Reshaping a minibinder against a flavodoxin-like protein

The starting design was a 79-residue minibinder that sat against a flavodoxin-like domain-containing protein from Lactobacillaceae, using a hairpin of two strands with a helix alongside. All structures and changes in binding described here were computed, and none was measured.

Target sequence: MAKVLIATYSRSGRTQGVAEELAQLIDADMYKIEVAPDTFDRDMYKTDEIATEQIKNNQYPKLVSEIPNVDQYDLILVGSPVWRGAPATPVHTFLEQIQNFPGKVASFYTDAGMADGYEDTFKEWAGKLNVLPAHEGSNDLAAWIKRLN

Starting design: MIEERVRRILAEKAGVKADRSAVRRIFSRMSEEDQEQALSILREASDEELKEQVKASGGNSVFVPLGEDIYVLLPLEKQ

Predicted structure:
């Protein structure tokens, strides 16, 4: 049986909720992608500005949560909200730190109707990783999981 | 139709024109709940707050937060 990690960045819980639904469908370890509390702002307008500058300057935030040893997994599901057609910027740091992972990664994401570019950007940020098709939202999660096997 | 409601609100409150086709495409992908929340936020924002957002964006968009997790940038017509 494949061993699965669900790694999720979520601020208010929309993406974390999808991660929790996935965990009911598949036996998986859970990891929260976390950054220092002052990295972003409660105001989403300011958070958008901060993330935009991070991308522009190629200076992504450090994680404060220790990434588990990924060698024990066959599949990593990576959850993120969509920020300007990309994953949230802590996801970039996570992907950068697991580049030696020989297994498969697949992203799930939450958005407010603007997700164009997310899957392409995720694949770009994933670099050498083996990226499987992504999934938008919380509908049909069981079918998506089936296709990943 | 929903894009016309958005355009009317932004014209009345901030004197700007939303990009009709882009707003239609964005809203068509939203849940009904998110659509109504976005409209409510636009209606309830003060005219001054909306004008400040437009100015801060360089006249390009209006920012609509949907809680603390996600948001949408409603594009304005290029002029």
């Amino acid at each position: 049986m494949a061993k699965v990690l669900i790694a999720t960045y979520s601020r208010s819980g929309r993406t974390q909720g999808v991660a929790e639904e996935l965990a009911q469908l598949i036996d998986a370890d859970m990891y929260k992608i976390e950054v220092a509390p002052d990295t972003f702002d409660r105001d989403m307008y300011k958070t958008d500005e901060i993330a935009t500058e991070q991308i522009k300057n190629n200076q992504y935030p450090k994680l404060v949560s220790e990434i588990p040893n990924v060698d024990q997994y066959d599949l990593i599901l990576v959850g993120s909200p969509v920020w300007r057609g990309a994953p949230a910027t802590p996801v970039h740091t996570f992907l950068e730190q697991i580049q030696n992972f020989p297994g498969k990664v697949a992203s799930f994401y939450t958005d407010a109707g603007m997700a164009d570019g997310y899957e392409d950007t995720f694949k770009e940020w994933a670099g050498k990783l083996n990226v499987l098709p992504a999934h938008e939202g919380s509908n049909d999660l069981a079918a998506w999981i089936k296709r990943l096997n | 139709m929903i894009e016309e409601r958005v355009r009317r609100i932004l014209a009345e409150k901030a004197g700007v024109k939303a990009d009709r086709s882009a707003v239609r495409r964005i809203f068509s992908r939203m849940s009904e709940e998110d659509q109504e929340q976005a409209l409510s936020i636009l209606r309830e924002a003060s005219d001054e707050e909306l004008k400040e957002q437009v100015k801060a964006s360089g006249g390009n968009s209006v920012f609509v937060p949907l809680g603390e997790d996600i948001y949408v940038l409603l594009p304005l017509e290029k002029q």

At the hairpin's turn, binder Glu68 and Asp69 hydrogen-bonded to target Arg11 and Arg14, while Ile70 lay against target Arg14, Asp111 and Ala112. Binder Phe63 and Tyr71 covered a target helix around Met44 and Asp48. From the binder's helices, Arg25, Arg29 and Asp34 formed salt bridges with target Asp116, Glu136 and Arg14, respectively. Each trial was compared with the working design, meaning the best one up to that point.

The first trial, Y71H, left the modelled interaction about as strong as before. The tyrosine had touched target Met44 and Trp83 and hydrogen-bonded to Asp48. With histidine the binder shifted, and the smaller ring met target Val82, Arg84 and Met114, bonding to the Met114 backbone. One set of contacts apparently made up for the other, and the starting design stayed.

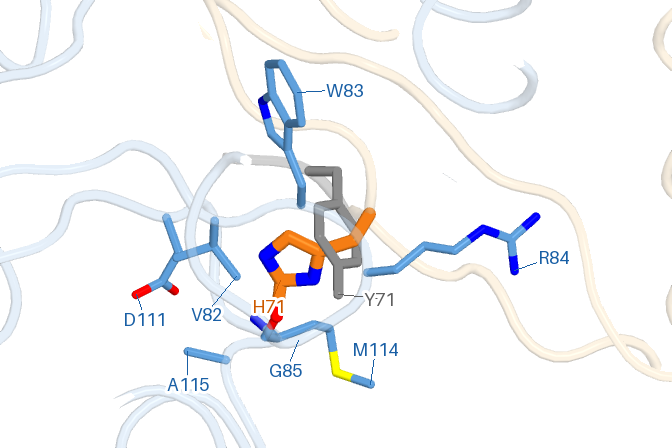
Y71H, with the old binder laid onto the new pose, shows the old side chain in gray, the new in orange, and target residues including Val82, Arg84 and Met114 in blue. These views use one predicted model apiece and draw its polar contacts as dashes; the description keeps to bonds found in a majority of the models.

D69E and I70E together weakened the modelled interaction. Asp69 had bonded to the backbone of target Arg14, and Ile70 had supplied a nonpolar contact beside Asp111. The variant could not be placed reliably, so its contacts offered no explanation, and it was dropped.

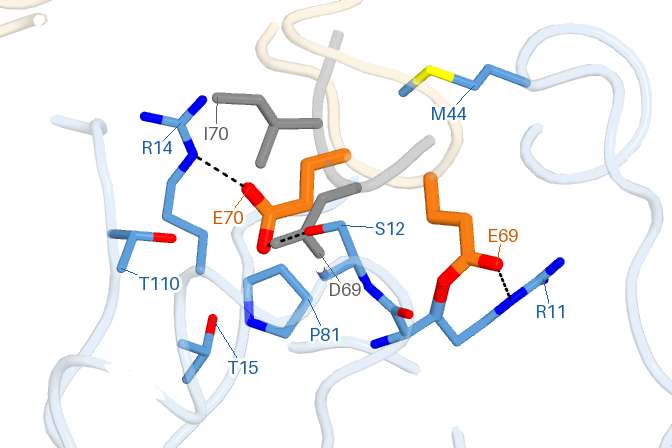
D69E and I70E are shown with target Arg11, Ser12, Arg14 and Thr110.

With I70K and L73R, the modelled interaction also got weaker. Ile70 had rested against target Arg14 and Leu73 against target Arg84, so both replacements may have brought like charges together. Without a dependable pose, that remained a guess.

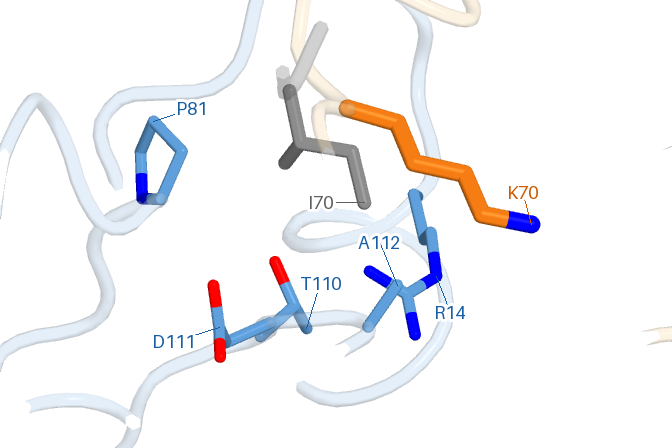
I70K is shown among target Arg14, Pro81, Thr110, Asp111 and Ala112.

I70H made the modelled interaction much stronger. The histidine kept the isoleucine's contacts with target Arg14 and Asp111, left Ala112, reached Pro81, and hydrogen-bonded to both the side chain and backbone of Thr110. A compact ring with polar nitrogens seemed to suit this site, since it could satisfy groups that a hydrocarbon could not. The gain came even though binder Tyr71 lost its bond to target Asp48. This became the working design.

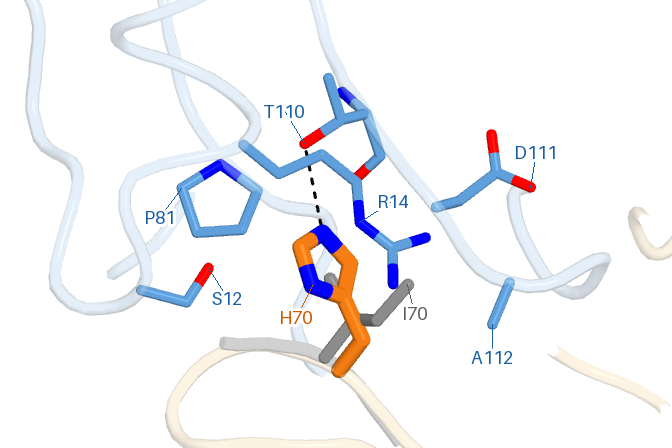
I70H appears with target Arg14, Pro81, Thr110 and Asp111.

Next came G67D with V72T, and the modelled interaction grew stronger. Gly67 had only grazed target Met44, whereas the aspartate hydrogen-bonded to Ser12 and formed a salt bridge with Arg14. Thr72 largely gave up the valine's packing against target Ala112 and Met114. The new carboxylate offered a plausible explanation, although the trial did not separate the replacements. Both were carried forward.

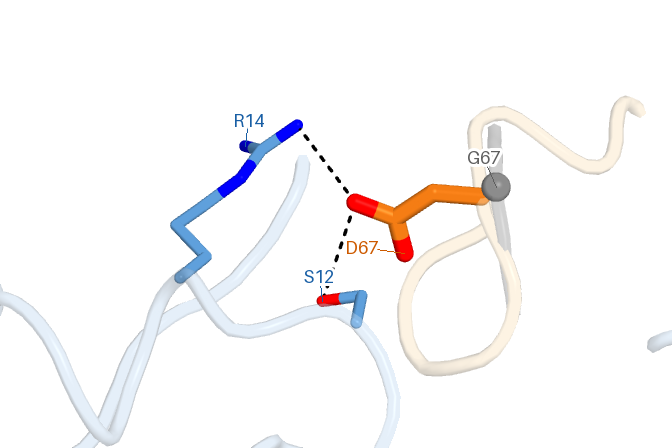
G67D is drawn beside target Ser12 and Arg14.

Combining H70Y with Y71W gave a much weaker modelled interaction. Tyr70 still bonded to target Thr110 and added Thr15, while Trp71 spread over more of the target than the tyrosine had and bonded to Asp48. However, the bond to the Thr110 backbone disappeared, and binder Asp67 lost target Ser12. The larger rings may have disturbed the seating of the turn despite their extra contacts. Neither was kept.

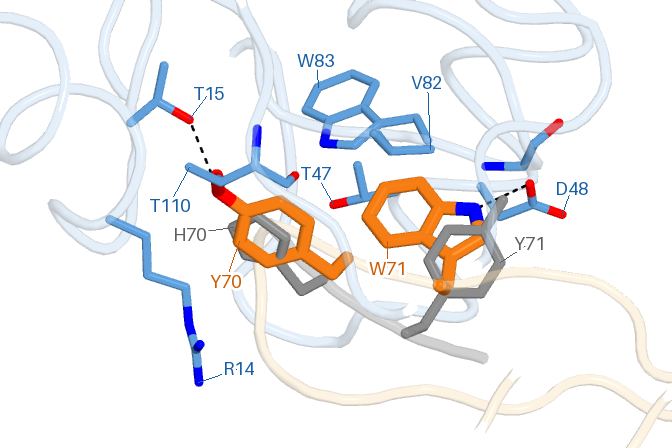
H70Y and Y71W are shown with target Thr15, Asp48, Trp83, Arg84 and Thr110.

The modelled interaction weakened sharply with L66P and D69E. Proline touched target Ala112 as leucine had. Asp69 had been nestled against target Arg11 and Ser12, and the longer glutamate bonded all along the stretch from Ser10 to Thr15 but lacked the Arg11 salt bridge. Binder Arg29 also lost target Gly113 and Glu136. Proline may have strained the strand, but the contacts alone did not explain so large a loss.

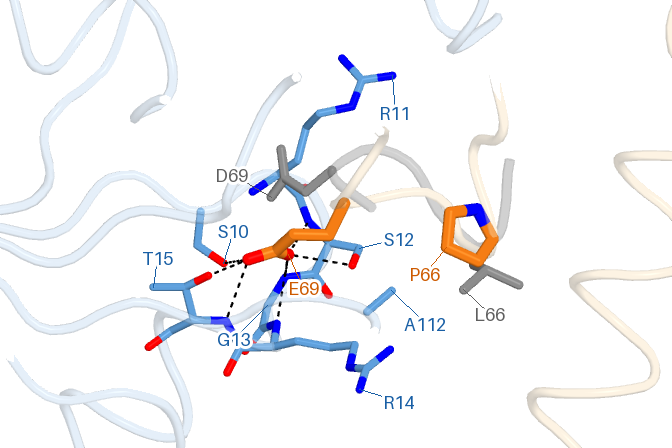
D69E and L66P appear with target Ser10 through Thr15 and Ala112.

Q53R made no appreciable difference to the modelled interaction. The glutamine had lacked a lasting target contact, and the arginine reached Tyr45, while binder Arg29 lost its salt bridge to target Glu136. The working design stayed as it was.

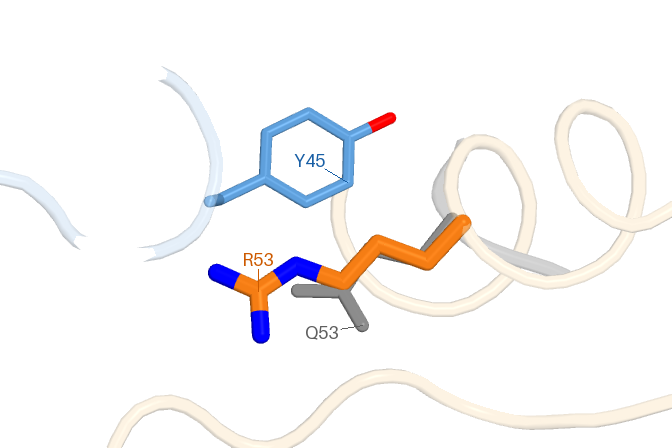
Q53R is drawn with target Tyr45.

After L73M, the modelled interaction was again essentially unchanged. Methionine preserved the leucine's contact with target Met114 and added Arg84, while the bridge to target Glu136 again dropped out. Either nonpolar side chain seemed acceptable, and leucine was retained.

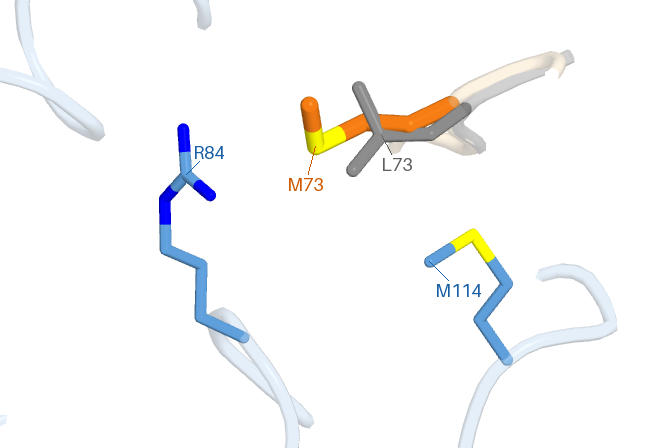
L73M is shown with target Arg84 and Met114.

H70E left the modelled interaction much weaker. Glutamate formed a salt bridge with target Arg14 and bonded to the Thr110 side chain, but it lost the histidine's contacts with Pro81, Asp111 and the Thr110 backbone. This suggested that the ring's particular fit mattered more than pairing a charge with Arg14. Histidine stayed.

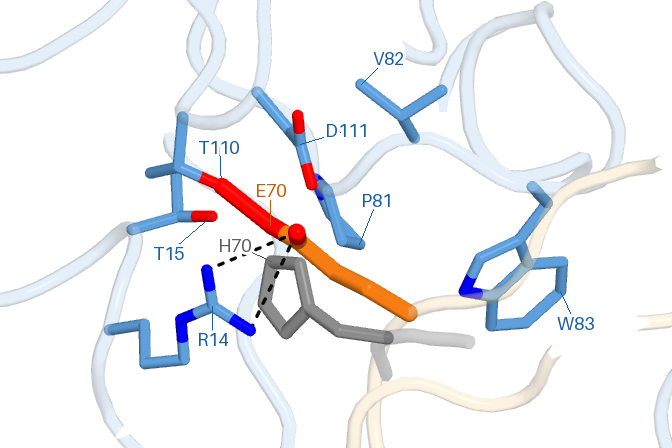
H70E appears among target Arg14, Pro81, Thr110 and Asp111.

The replacement R29Y weakened the modelled interaction. Arginine had lain across target Gly113 and paired with Glu136, whereas tyrosine only brushed Gly113. Because the salt bridge had vanished without a net cost in earlier trials, the lost packing may have been at least as important as the lost charge.

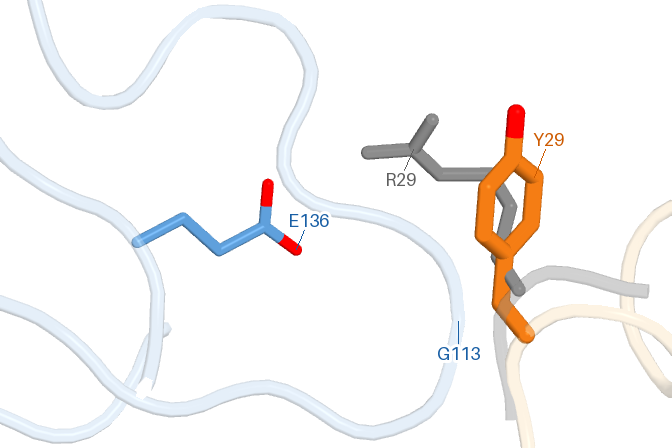
R29Y is drawn with target Gly113 and Glu136.

When Y71F was paired with L73A, the modelled interaction became far weaker. Tyr71 had touched target Met44 and bonded to the Arg84 backbone, and Leu73 had covered target Met114. The pair removed a hydroxyl and much of a nonpolar side chain from the same strand. No reliable pose emerged, and neither replacement could be blamed individually.

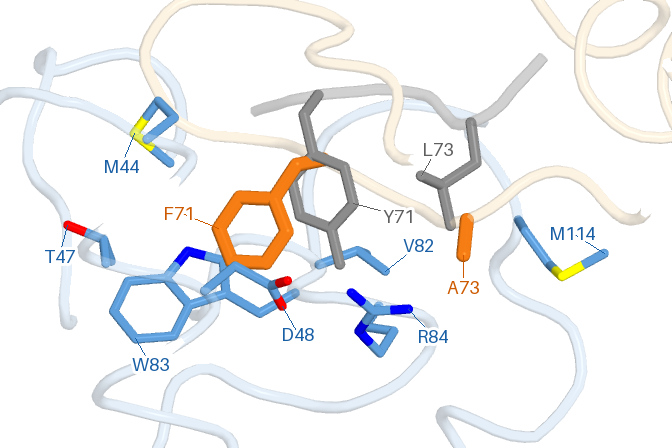
Y71F and L73A are shown with target Met44, Trp83, Arg84 and Met114.

A trial of R29H, M30T and F63W greatly weakened the modelled interaction. The shorter residues at 29 and 30 no longer held target Gly113, Glu136 or Ala112. Trp63 traded the phenylalanine's packing on target Met44, Tyr45 and Asp48 for a backbone bond to Tyr45 and contact with Met114. Other binder residues gathered around Tyr45, but Asp34 lost target Arg14, suggesting an unfavorable rearrangement. All three were discarded.

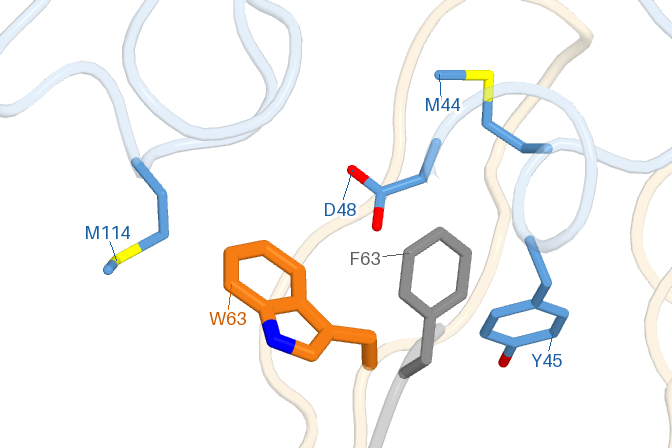
F63W appears with target Met44, Tyr45, Asp48 and Met114.

D67N produced a much weaker modelled interaction, with no trustworthy placement of the binder. Asparagine is close to aspartate in size and can still hydrogen-bond, but it cannot form a salt bridge. The negative charge beside target Ser12 and Arg14 therefore seemed important to this working design.

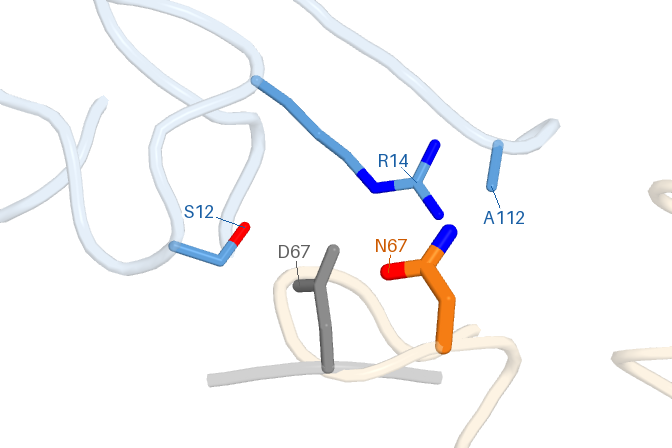
D67N is drawn with target Ser12, Arg14 and Ala112.

Together, Q53R, S57E and F63M strengthened the modelled interaction. Positions 53 and 57 had made no consistent contact. Now Arg53 lay against target Tyr45, and Glu57 formed a salt bridge with Arg84, despite sitting near the similarly charged Asp48. Met63 kept the phenylalanine's contacts with target Tyr45 and Asp48 and added a backbone bond to Tyr45, while binder Pro65 took over Met44. Since Q53R alone had been neutral, the gain probably required at least one of its partners. All three entered the working design.

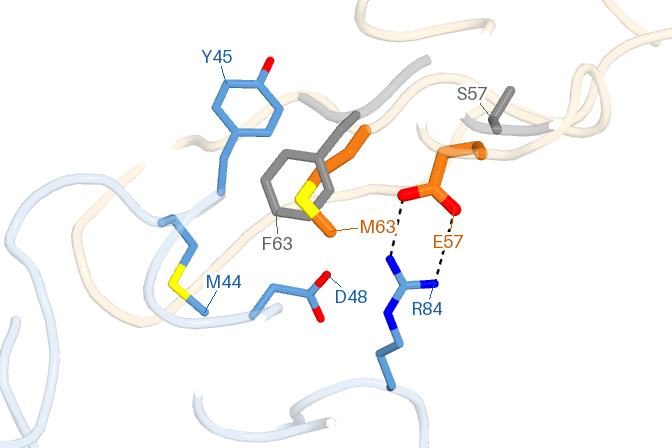
F63M and S57E are shown with target Met44, Tyr45, Asp48 and Arg84.

The modelled interaction held steady with S21K and I41V. Neither helical position engaged the target consistently before or after, which fitted the lack of effect. The pair was not adopted.

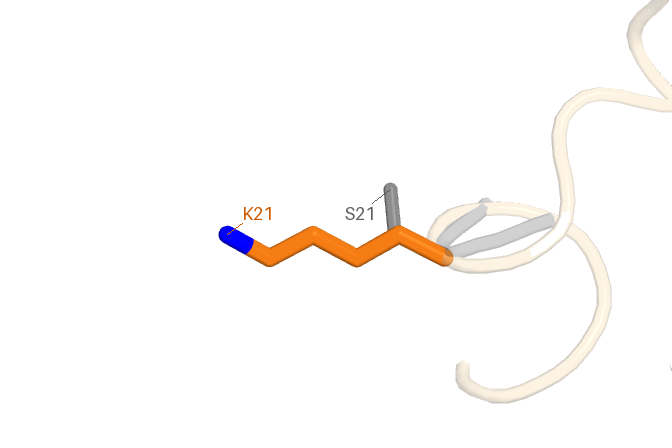
S21K is shown with no target residue near enough to draw.

E57L, L66Y and E68Q made the modelled interaction far weaker. Leu57 forfeited the salt bridge with target Arg84, and Gln68 kept its backbone bond to target Arg11 but stopped packing against Arg11 and Arg42. Tyr66 met target Arg14 and Ala112, where leucine had made little contact, while binder Ile26 and Arg29 lost Gly113. Removing acidic residues near target arginines plausibly contributed, though the effects could not be separated.

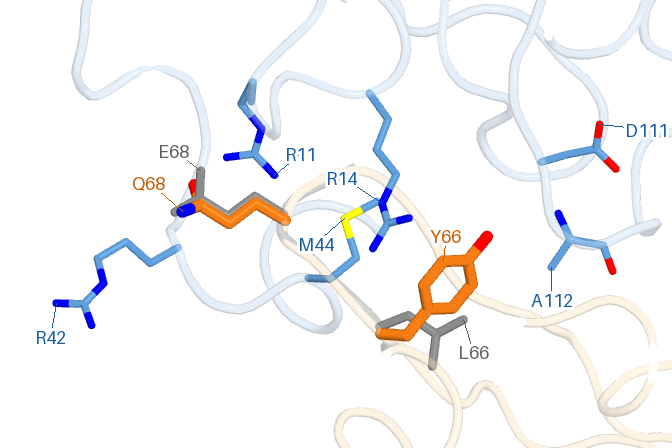
E68Q and L66Y appear with target Arg11, Arg14, Arg42 and Ala112.

With M30R, the modelled interaction weakened greatly. Methionine had only skimmed target Ala112 and Gly113. Arginine packed against Ala112 and bonded to the Asp111 backbone, but placed its positive charge close to target Arg14. Repulsion may have outweighed those gains, and binder Arg29 also lost Gly113 while Asp69 lost its salt bridge to Arg11. Methionine was kept.

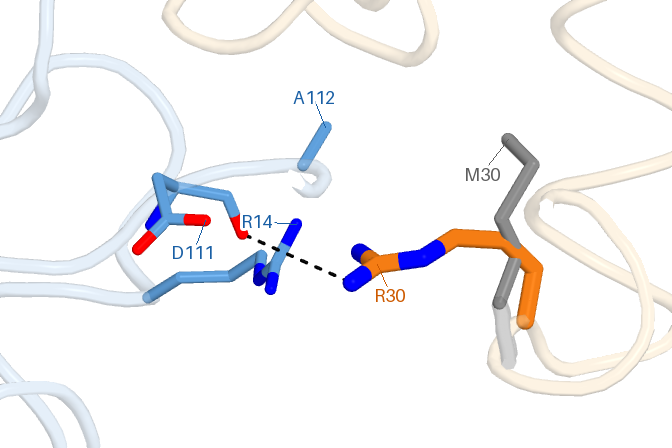
M30R is shown with target Arg14, Asp111 and Ala112, with the old binder laid onto the new pose.

The best design overall carried Q53R, S57E, F63M, G67D, I70H and V72T. Its modelled interaction was much stronger than the starting design's, and its interface was predicted with confidence.

Final design: MIEERVRRILAEKAGVKADRSAVRRIFSRMSEEDQEQALSILREASDEELKERVKAEGGNSVMVPLDEDHYTLLPLEKQ

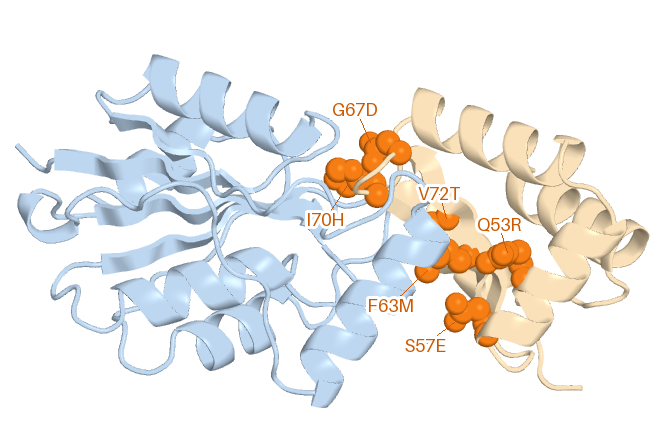
The whole final complex shows the target in pale blue, the binder in pale orange, and side chains that differ from the start as orange spheres.

The predictions favored an acidic hairpin turn, Asp67, Glu68 and Asp69, set against target Arg11, Ser12 and Arg14, followed by His70 packing beside target Pro81 and hydrogen-bonding to Thr110. Single replacements gave the clearest support to the charge at 67 and the histidine at 70. Around that core, they favored binder Arg29 over target Gly113, leucine or methionine at 73 against target Met114, and tyrosine at 71, where histidine was also tolerated in the starting design. Binder Arg53, Glu57 and Met63 were favored as a group facing target Tyr45 and Arg84.

The predictions argued against neutralizing Asp67, putting a positive charge near target Arg14, or placing glutamate at 70. Combinations that enlarged both rings at 70 and 71, or trimmed both 71 and 73, also fared poorly. Added contacts alone were an unreliable guide to predicted strength, as several variants gained them while loosening the turn or the helix beside it.